A nanobody against a GIY-YIG nuclease family protein

The target is a GIY-YIG nuclease family protein from an Acetobacteraceae bacterium, possibly a single domain of it.

Target sequence: MPSSGMGRYYPLTNEEISQAVKVTRPGAYALGHINKGSAFCVDYIGRSDADLADCLKKHAEAKQYPYFKFMCLKSAKAAFEKECNLYHDFKPDGNDKHPEDSKGNTKEKCPRCPKI

Starting nanobody (VHH): QVQLVETGGGLVQTGGSLRLSCKASGRTIDDYIMGWFRQAPGKERDFVAKISRLGRYTTYADSVKGRFTISRDNASNMVYLLMNNLKPEDTAVYYCAARDFYRGTLSYPGDVDYWGQGTQVTVSS

Co-folded model of the target and the binder:
Amino acid sequence: MPSSGMGRYYPLTNEEISQAVKVTRPGAYALGHINKGSAFCVDYIGRSDADLADCLKKHAEAKQYPYFKFMCLKSAKAAFEKECNLYHDFKPDGNDKHPEDSKGNTKEKCPRCPKI
Amino acid sequence: QVQLVETGGGLVQTGGSLRLSCKASGRTIDDYIMGWFRQAPGKERDFVAKISRLGRYTTYADSVKGRFTISRDNASNMVYLLMNNLKPEDTAVYYCAARDFYRGTLSYPGDVDYWGQGTQVTVSS
Repeated sequence: MPSSGMGRYYPLTNEEISQAVKVTRPGAYALGHINKGSAFCVDYIGRSDADLADCLKKHAEAKQYPYFKFMCLKSAKAAFEKECNLYHDFKPDGNDKHPEDSKGNTKEKCPRCPKI
Repeated sequence: QVQLVETGGGLVQTGGSLRLSCKASGRTIDDYIMGWFRQAPGKERDFVAKISRLGRYTTYADSVKGRFTISRDNASNMVYLLMNNLKPEDTAVYYCAARDFYRGTLSYPGDVDYWGQGTQVTVSS
């Protein structure tokens, strides 16, 4: 079972997001559920190029996934690269396409596959 | 290379039910989004349903929502379409379809990487 490198999971609620994600930064996230062995199972991988908490709150409002993990990152590029690595590692059932590069930055490349 | 073979088609009366099966061979379907399309006489192939790699997420055409159920069994390399409350407008050749997960979504015939040969479903009044 691959590791996300993202630490603990949290309930996907506005309250938990506000308590866990206290800064406005880019980041990557995994959404998922807990199996009967109390392990976090990845269902969806995403990123935010600017405000990770805002992205997560939109997912919390959609109520599709009960839990999340996250990692704040230094830049939109780092977030895209982490999203790509997580996507390839987990093959998440809830994603129906490969991560897309940041708007206006066609030089961002997936570290795991050719994107051209 | 994936080969897909559909079975379970036939003649059924309005209001009836059928269960289509799609057996895949050559490779396992674990890394494929799977779906069903149908082609009525004189029309193009239309999307019916799709199901994610592990089966947690399904999507249906509006015309079949609530009546059709797609499912998959990756261990047996099978995909199914349970069709309830059939109507004459459901008459068509039904095609099993596979889309490589890494190449994107499955929404249009042009997205399909592998097609089955089709099975005829005829709904009489």

The site centres on target residues Tyr87, His88 and Phe90, which are helical, and the charge-rich loop from Lys91 to His98, with Asp43 on a nearby strand. Numbering runs sequentially along each chain and follows no antibody scheme. All structures and outcomes here are computed, with none measured in an assay.

1. The first mutant changes binder Arg56 to Lys and Tyr57 to Asn in CDR2. The starting design has no reliable placement on the target, so neither residue has known partners. The mutant is predicted to be a worse binder than the start and is set aside. Its placement is also uncertain, leaving no contacts to explain the decline.

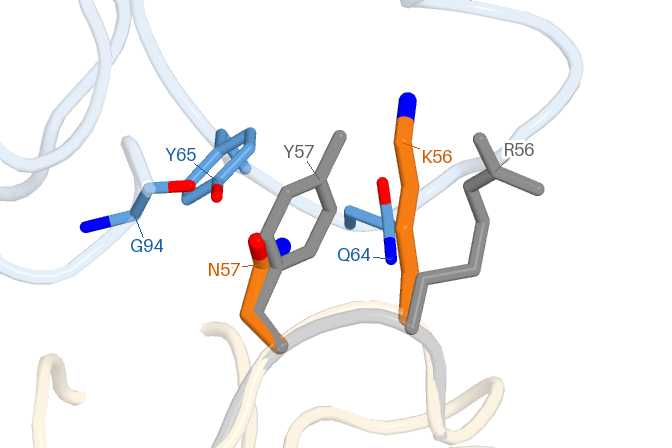
Arg56 to Lys and Tyr57 to Asn near target Gln64, Tyr65 and Gly94, with old side chains gray, new ones orange and target residues blue. In every panel, a dashed line is a polar contact in that particular model; only those that persist from model to model count as bonds in the text.

2. In CDR3 of the starting design, Phe101 goes to Arg and Thr105 to Tyr, again with no known prior contacts. Predicted target engagement is reduced, and the start is kept. The complex remains too ill-defined to suggest a cause.

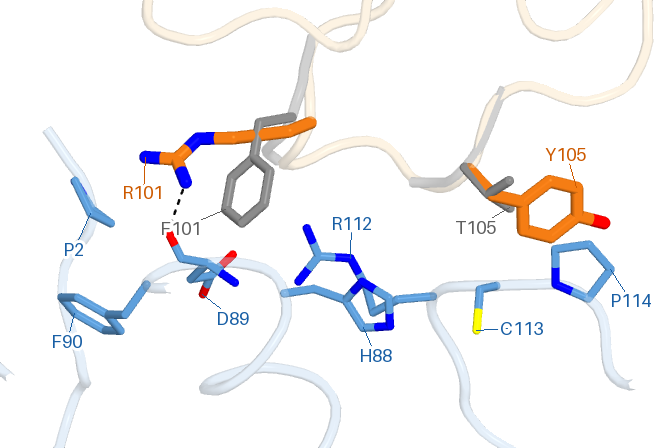
Phe101 to Arg and Thr105 to Tyr, with target residues including His88, Phe90 and Cys113.

3. Binder Tyr102 goes to Asp and Asp111 to Tyr, both CDR3 positions without assignable partners. When these mutations are introduced, predicted binding improves, and both are carried forward. The nanobody now has a defined pose, in which Asp102 rests against target His88, hydrogen bonds to it and forms a salt bridge with target Lys91. Binder Tyr111 makes no consistent contact. A carboxylate plausibly suits this histidine and lysine patch, although this mutant alone cannot apportion the credit.

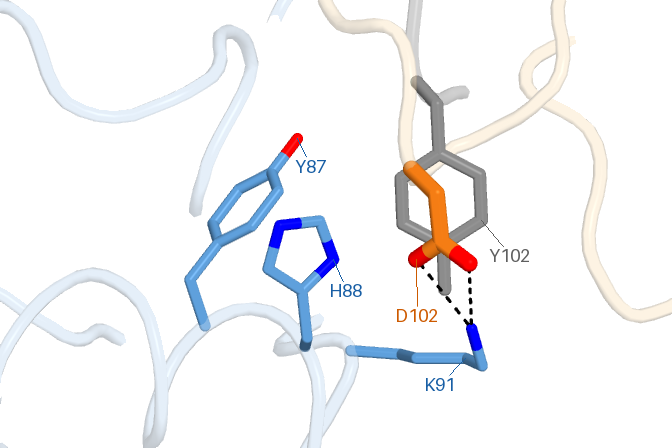
Tyr102 to Asp beside target Tyr87, His88 and Lys91.

4. Binder Asp102, the partner of target His88 and Lys91, goes to Ser. The modelled interaction is greatly weakened relative to the best design so far, so Asp stays. The pose becomes uncertain. Serine can hydrogen bond but is shorter and uncharged, which suggests that the carboxylate matters.

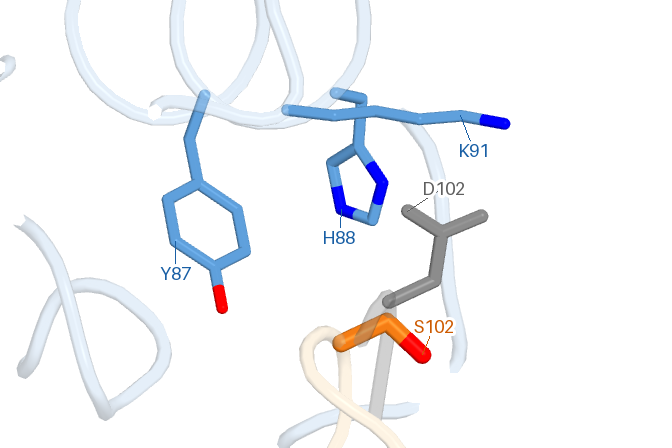
Asp102 to Ser beside target Tyr87, His88 and Lys91.

5. Binder Gly55 goes to Asp and Phe101 to Pro. The glycine grazes target Asp93, while the phenylalanine lies against target Tyr87, Lys91 and Pro92 and hydrogen bonds to Tyr87 through its backbone. The mutant is predicted to be a far worse binder and is dropped. No dependable pose survives. Proline lacks both the aromatic ring and the backbone NH, and the new aspartate may repel target Asp93; either could be responsible.

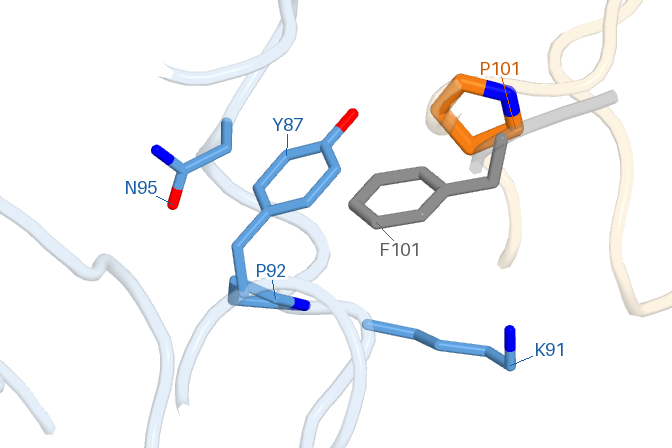
Phe101 to Pro, overlaid near target Tyr87, Lys91, Pro92 and Asn95.

6. Binder Thr105, which hydrogen bonds to target Asp96 and leans on target Lys97, goes to Leu. Computed engagement improves, making this the best design so far. Leu105 bonds backbone to backbone with Asp96 and still contacts Lys97. The threonine hydroxyl appears dispensable, perhaps because the main chain can hold this part of the target loop.

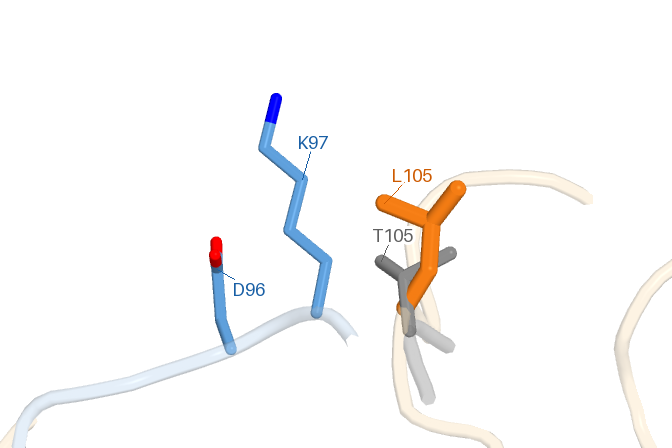
Thr105 to Leu beside target Asp96 and Lys97.

7. Binder Asp102, still paired with target His88 and Lys91, goes to Glu. With this mutation, predicted binding is weakened, and Asp is retained. Glu102 touches His88 but loses the hydrogen bond and salt bridge, while binder Asp31 switches from packing against Lys91 to forming a salt bridge with it. Since the charge is unchanged, the extra methylene probably puts the carboxylate out of position.

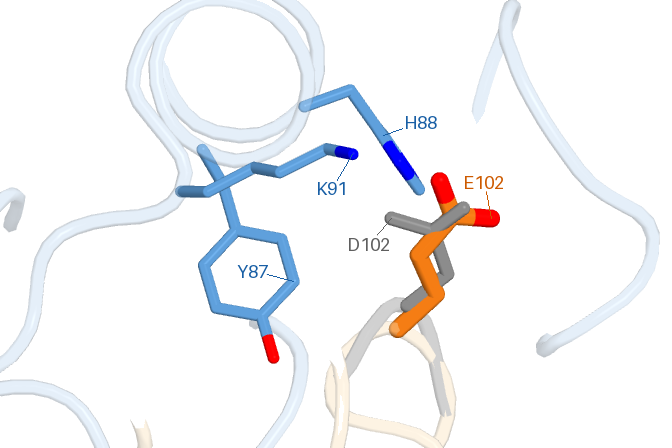
Asp102 to Glu beside target Tyr87, His88 and Lys91.

8. Binder Arg53 in CDR2 goes to Lys. The arginine lies along target Lys91 and hydrogen bonds to that residue's backbone, while its own backbone bonds to target Asp93. The modelled interaction is much weaker, and the mutant is discarded. It has no settled placement. Positive charge alone seems insufficient, so the reach and hydrogen-bonding geometry of the guanidinium group may be what counts.

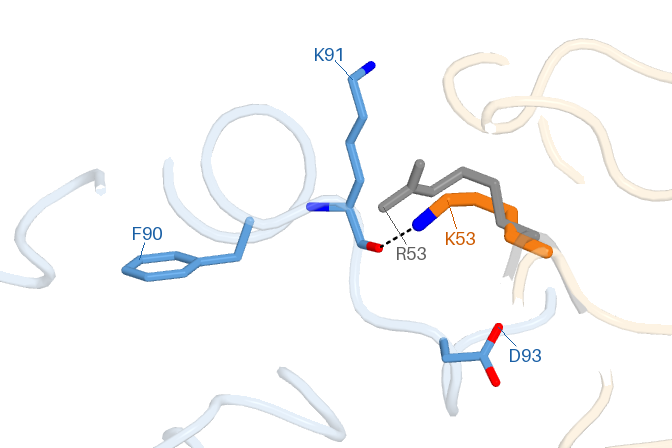
Arg53 to Lys beside target Phe90, Lys91 and Asp93.

9. Binder Arg53 goes to Gln and Asp102 to Ser, replacing residues that both engage target Lys91. This mutant is expected to bind far worse than the best design so far and is not kept. Its pose is unresolved. Asp102 to Ser was already damaging alone, so the glutamine's share is unknown.

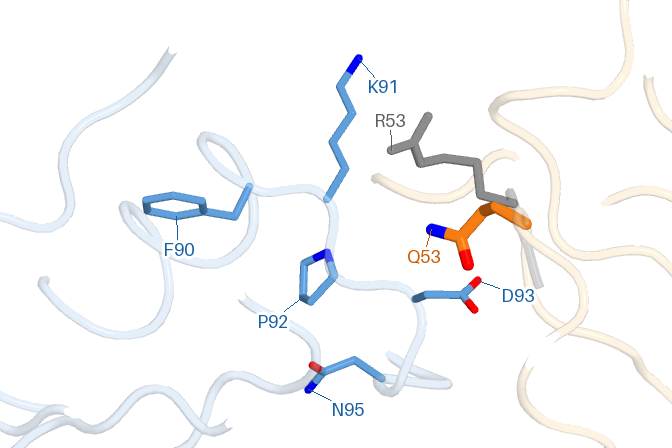
Arg53 to Gln near target Phe90, Lys91, Pro92 and Asp93.

10. Binder Leu54 goes to Tyr and Tyr57 to Met. The leucine contacts target Asp93 and offers it a backbone hydrogen bond, while Tyr57 covers target Asp93 and Gly94. Predicted engagement falls sharply, and neither mutation is kept. The nanobody can no longer be placed with confidence. Added bulk at 54 or loss of the ring at 57 may spoil the fit around Asp93.

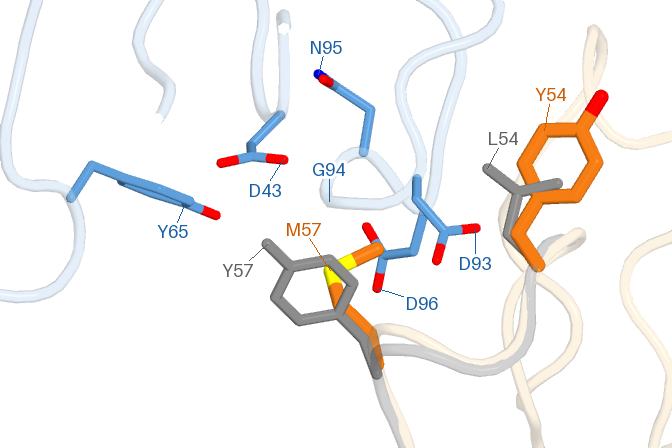
Leu54 to Tyr and Tyr57 to Met, overlaid near target Asp43, Tyr65, Asp93 and Gly94.

11. Binder Ile33 in CDR1 goes to Val and Phe101 to Tyr. The isoleucine only brushes target Asp96, and the phenylalanine sits against target Tyr87, Lys91 and Pro92. When both mutations are introduced, computed binding is greatly weakened, and they are dropped. No clear pose remains. The added hydroxyl may fit poorly, or the shorter valine may leave a gap, but the effects cannot be separated.

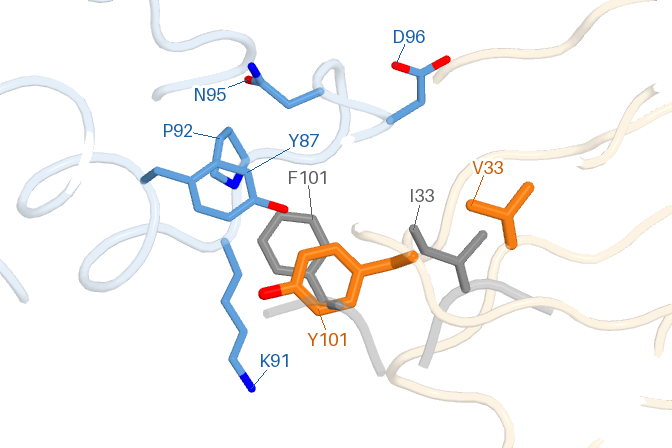
Ile33 to Val and Phe101 to Tyr near target Tyr87, Lys91, Pro92 and Asp96.

12. Binder Asp31, which rests on target Lys91, goes to Tyr, and binder Arg103, which skims target His98, goes to Asp. The predicted interaction is severely weakened, so the best design so far stands. The placement is again unreliable. Removing an acid near Lys91 and reversing the charge at 103 are both possible causes.

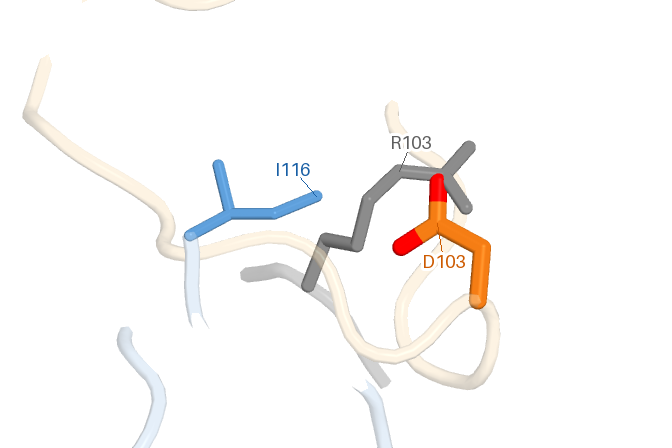
Arg103 to Asp, overlaid near target Ile116.

13. Binder Arg53, the partner of target Lys91 and Asp93, goes to Phe. The mutant is modelled as a far worse binder and is set aside. It lacks a definite pose. A phenyl ring cannot donate a hydrogen bond to the Lys91 backbone, and its bulk apparently does not compensate.

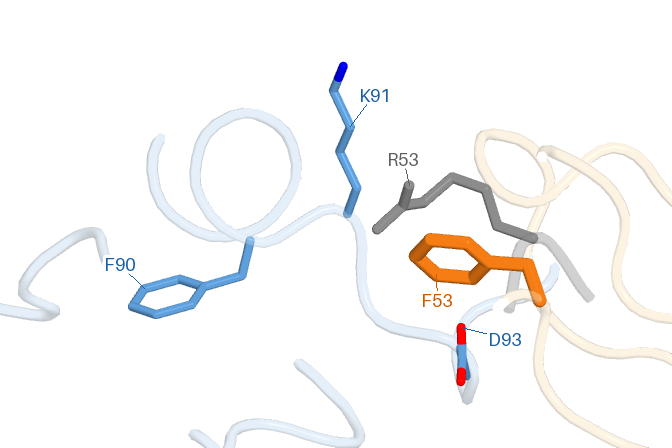
Arg53 to Phe beside target Phe90, Lys91 and Asp93.

14. Binder Arg103 goes to Lys and Leu105 to Asp. The arginine has only marginal contact with target His98, while the leucine engages target Asp96 and Lys97. Predicted engagement is greatly improved, and both mutations are carried forward. Lys103 lightly touches target Tyr87 and His98, Asp105 keeps the backbone bond to Asp96 and the contact with Lys97, and binder Ile33 now settles against Asp96. An acid may complement Lys97, although no salt bridge appears. These small shifts do not fully explain so large a gain, and neither mutation can be credited alone.

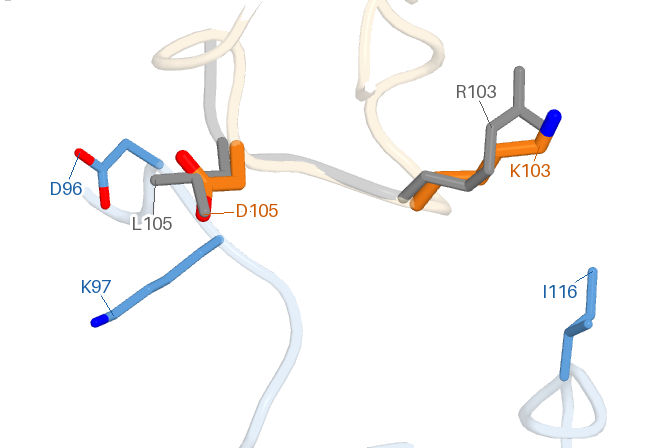
Arg103 to Lys and Leu105 to Asp near target Asp96, Lys97 and Ile116.

15. Binder Arg53, bonded to target Lys91 and Asp93, goes to Tyr, and binder Gly55, at the fringe of Asp93, goes to Arg. With these mutations, predicted binding is much weaker, and neither is kept. The pose is lost. This agrees with the other replacements of Arg53, though a large side chain at 55 could also distort CDR2.

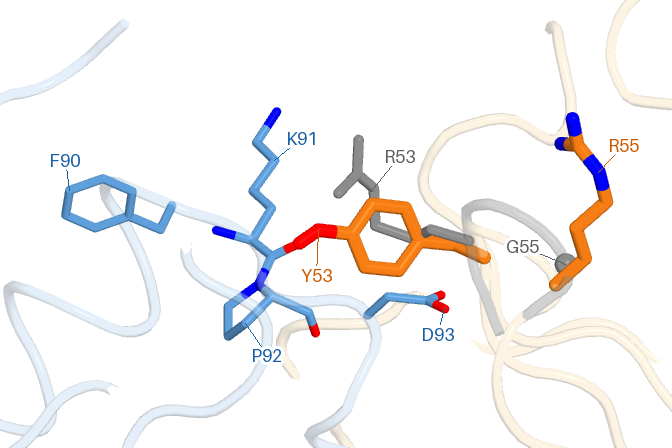
Arg53 to Tyr and Gly55 to Arg near target Phe90, Lys91, Pro92 and Asp93.

The best design overall is mutant 14, which is predicted to bind far better than the start and has a confidently modelled interface. Its net mutations are Tyr102 to Asp, Arg103 to Lys, Thr105 to Asp and Asp111 to Tyr.

Final sequence: QVQLVETGGGLVQTGGSLRLSCKASGRTIDDYIMGWFRQAPGKERDFVAKISRLGRYTTYADSVKGRFTISRDNASNMVYLLMNNLKPEDTAVYYCAARDFDKGDLSYPGYVDYWGQGTQVTVSS

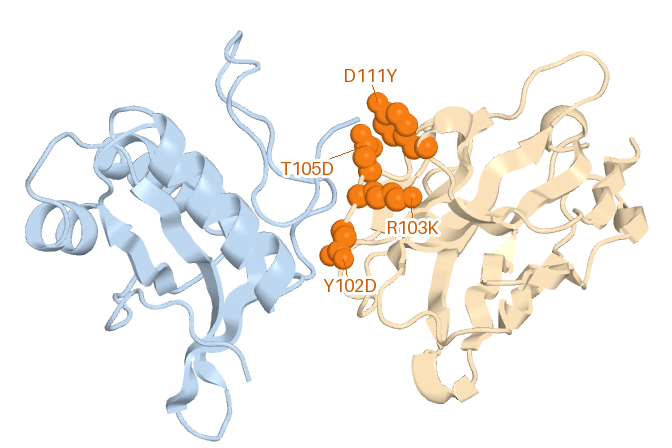
The final complex, with the target pale blue, the binder pale orange and side chains that differ from the start as orange spheres.

The predictions favor a binder whose CDR2 surrounds target Asp93. Binder Ser52 and the backbones of Arg53, Leu54 and Arg56 hydrogen bond to it, Tyr57 lies against it, and Arg56 forms salt bridges with it and target Asp43. Binder Lys50 pairs with target Asp96. Arginine is preferred at binder position 53, where it reaches the backbone of target Lys91.

In CDR3, the predictions favor keeping phenylalanine at 101 against target Tyr87, Lys91 and Pro92, with a short acid at 102 for target His88 and Lys91. Position 105 holds target Asp96 through its backbone and accepts quite different side chains, faring best as aspartate alongside Lys103.

The clearest changes to avoid are replacements of binder Arg53 or Asp102, even by residues of the same charge. Charged side chains at 55 and the substitutions tried at binder positions 31, 33, 54, 56, 57 and 101 are also disfavored, as is aspartate at 103, but that evidence comes only from paired mutations.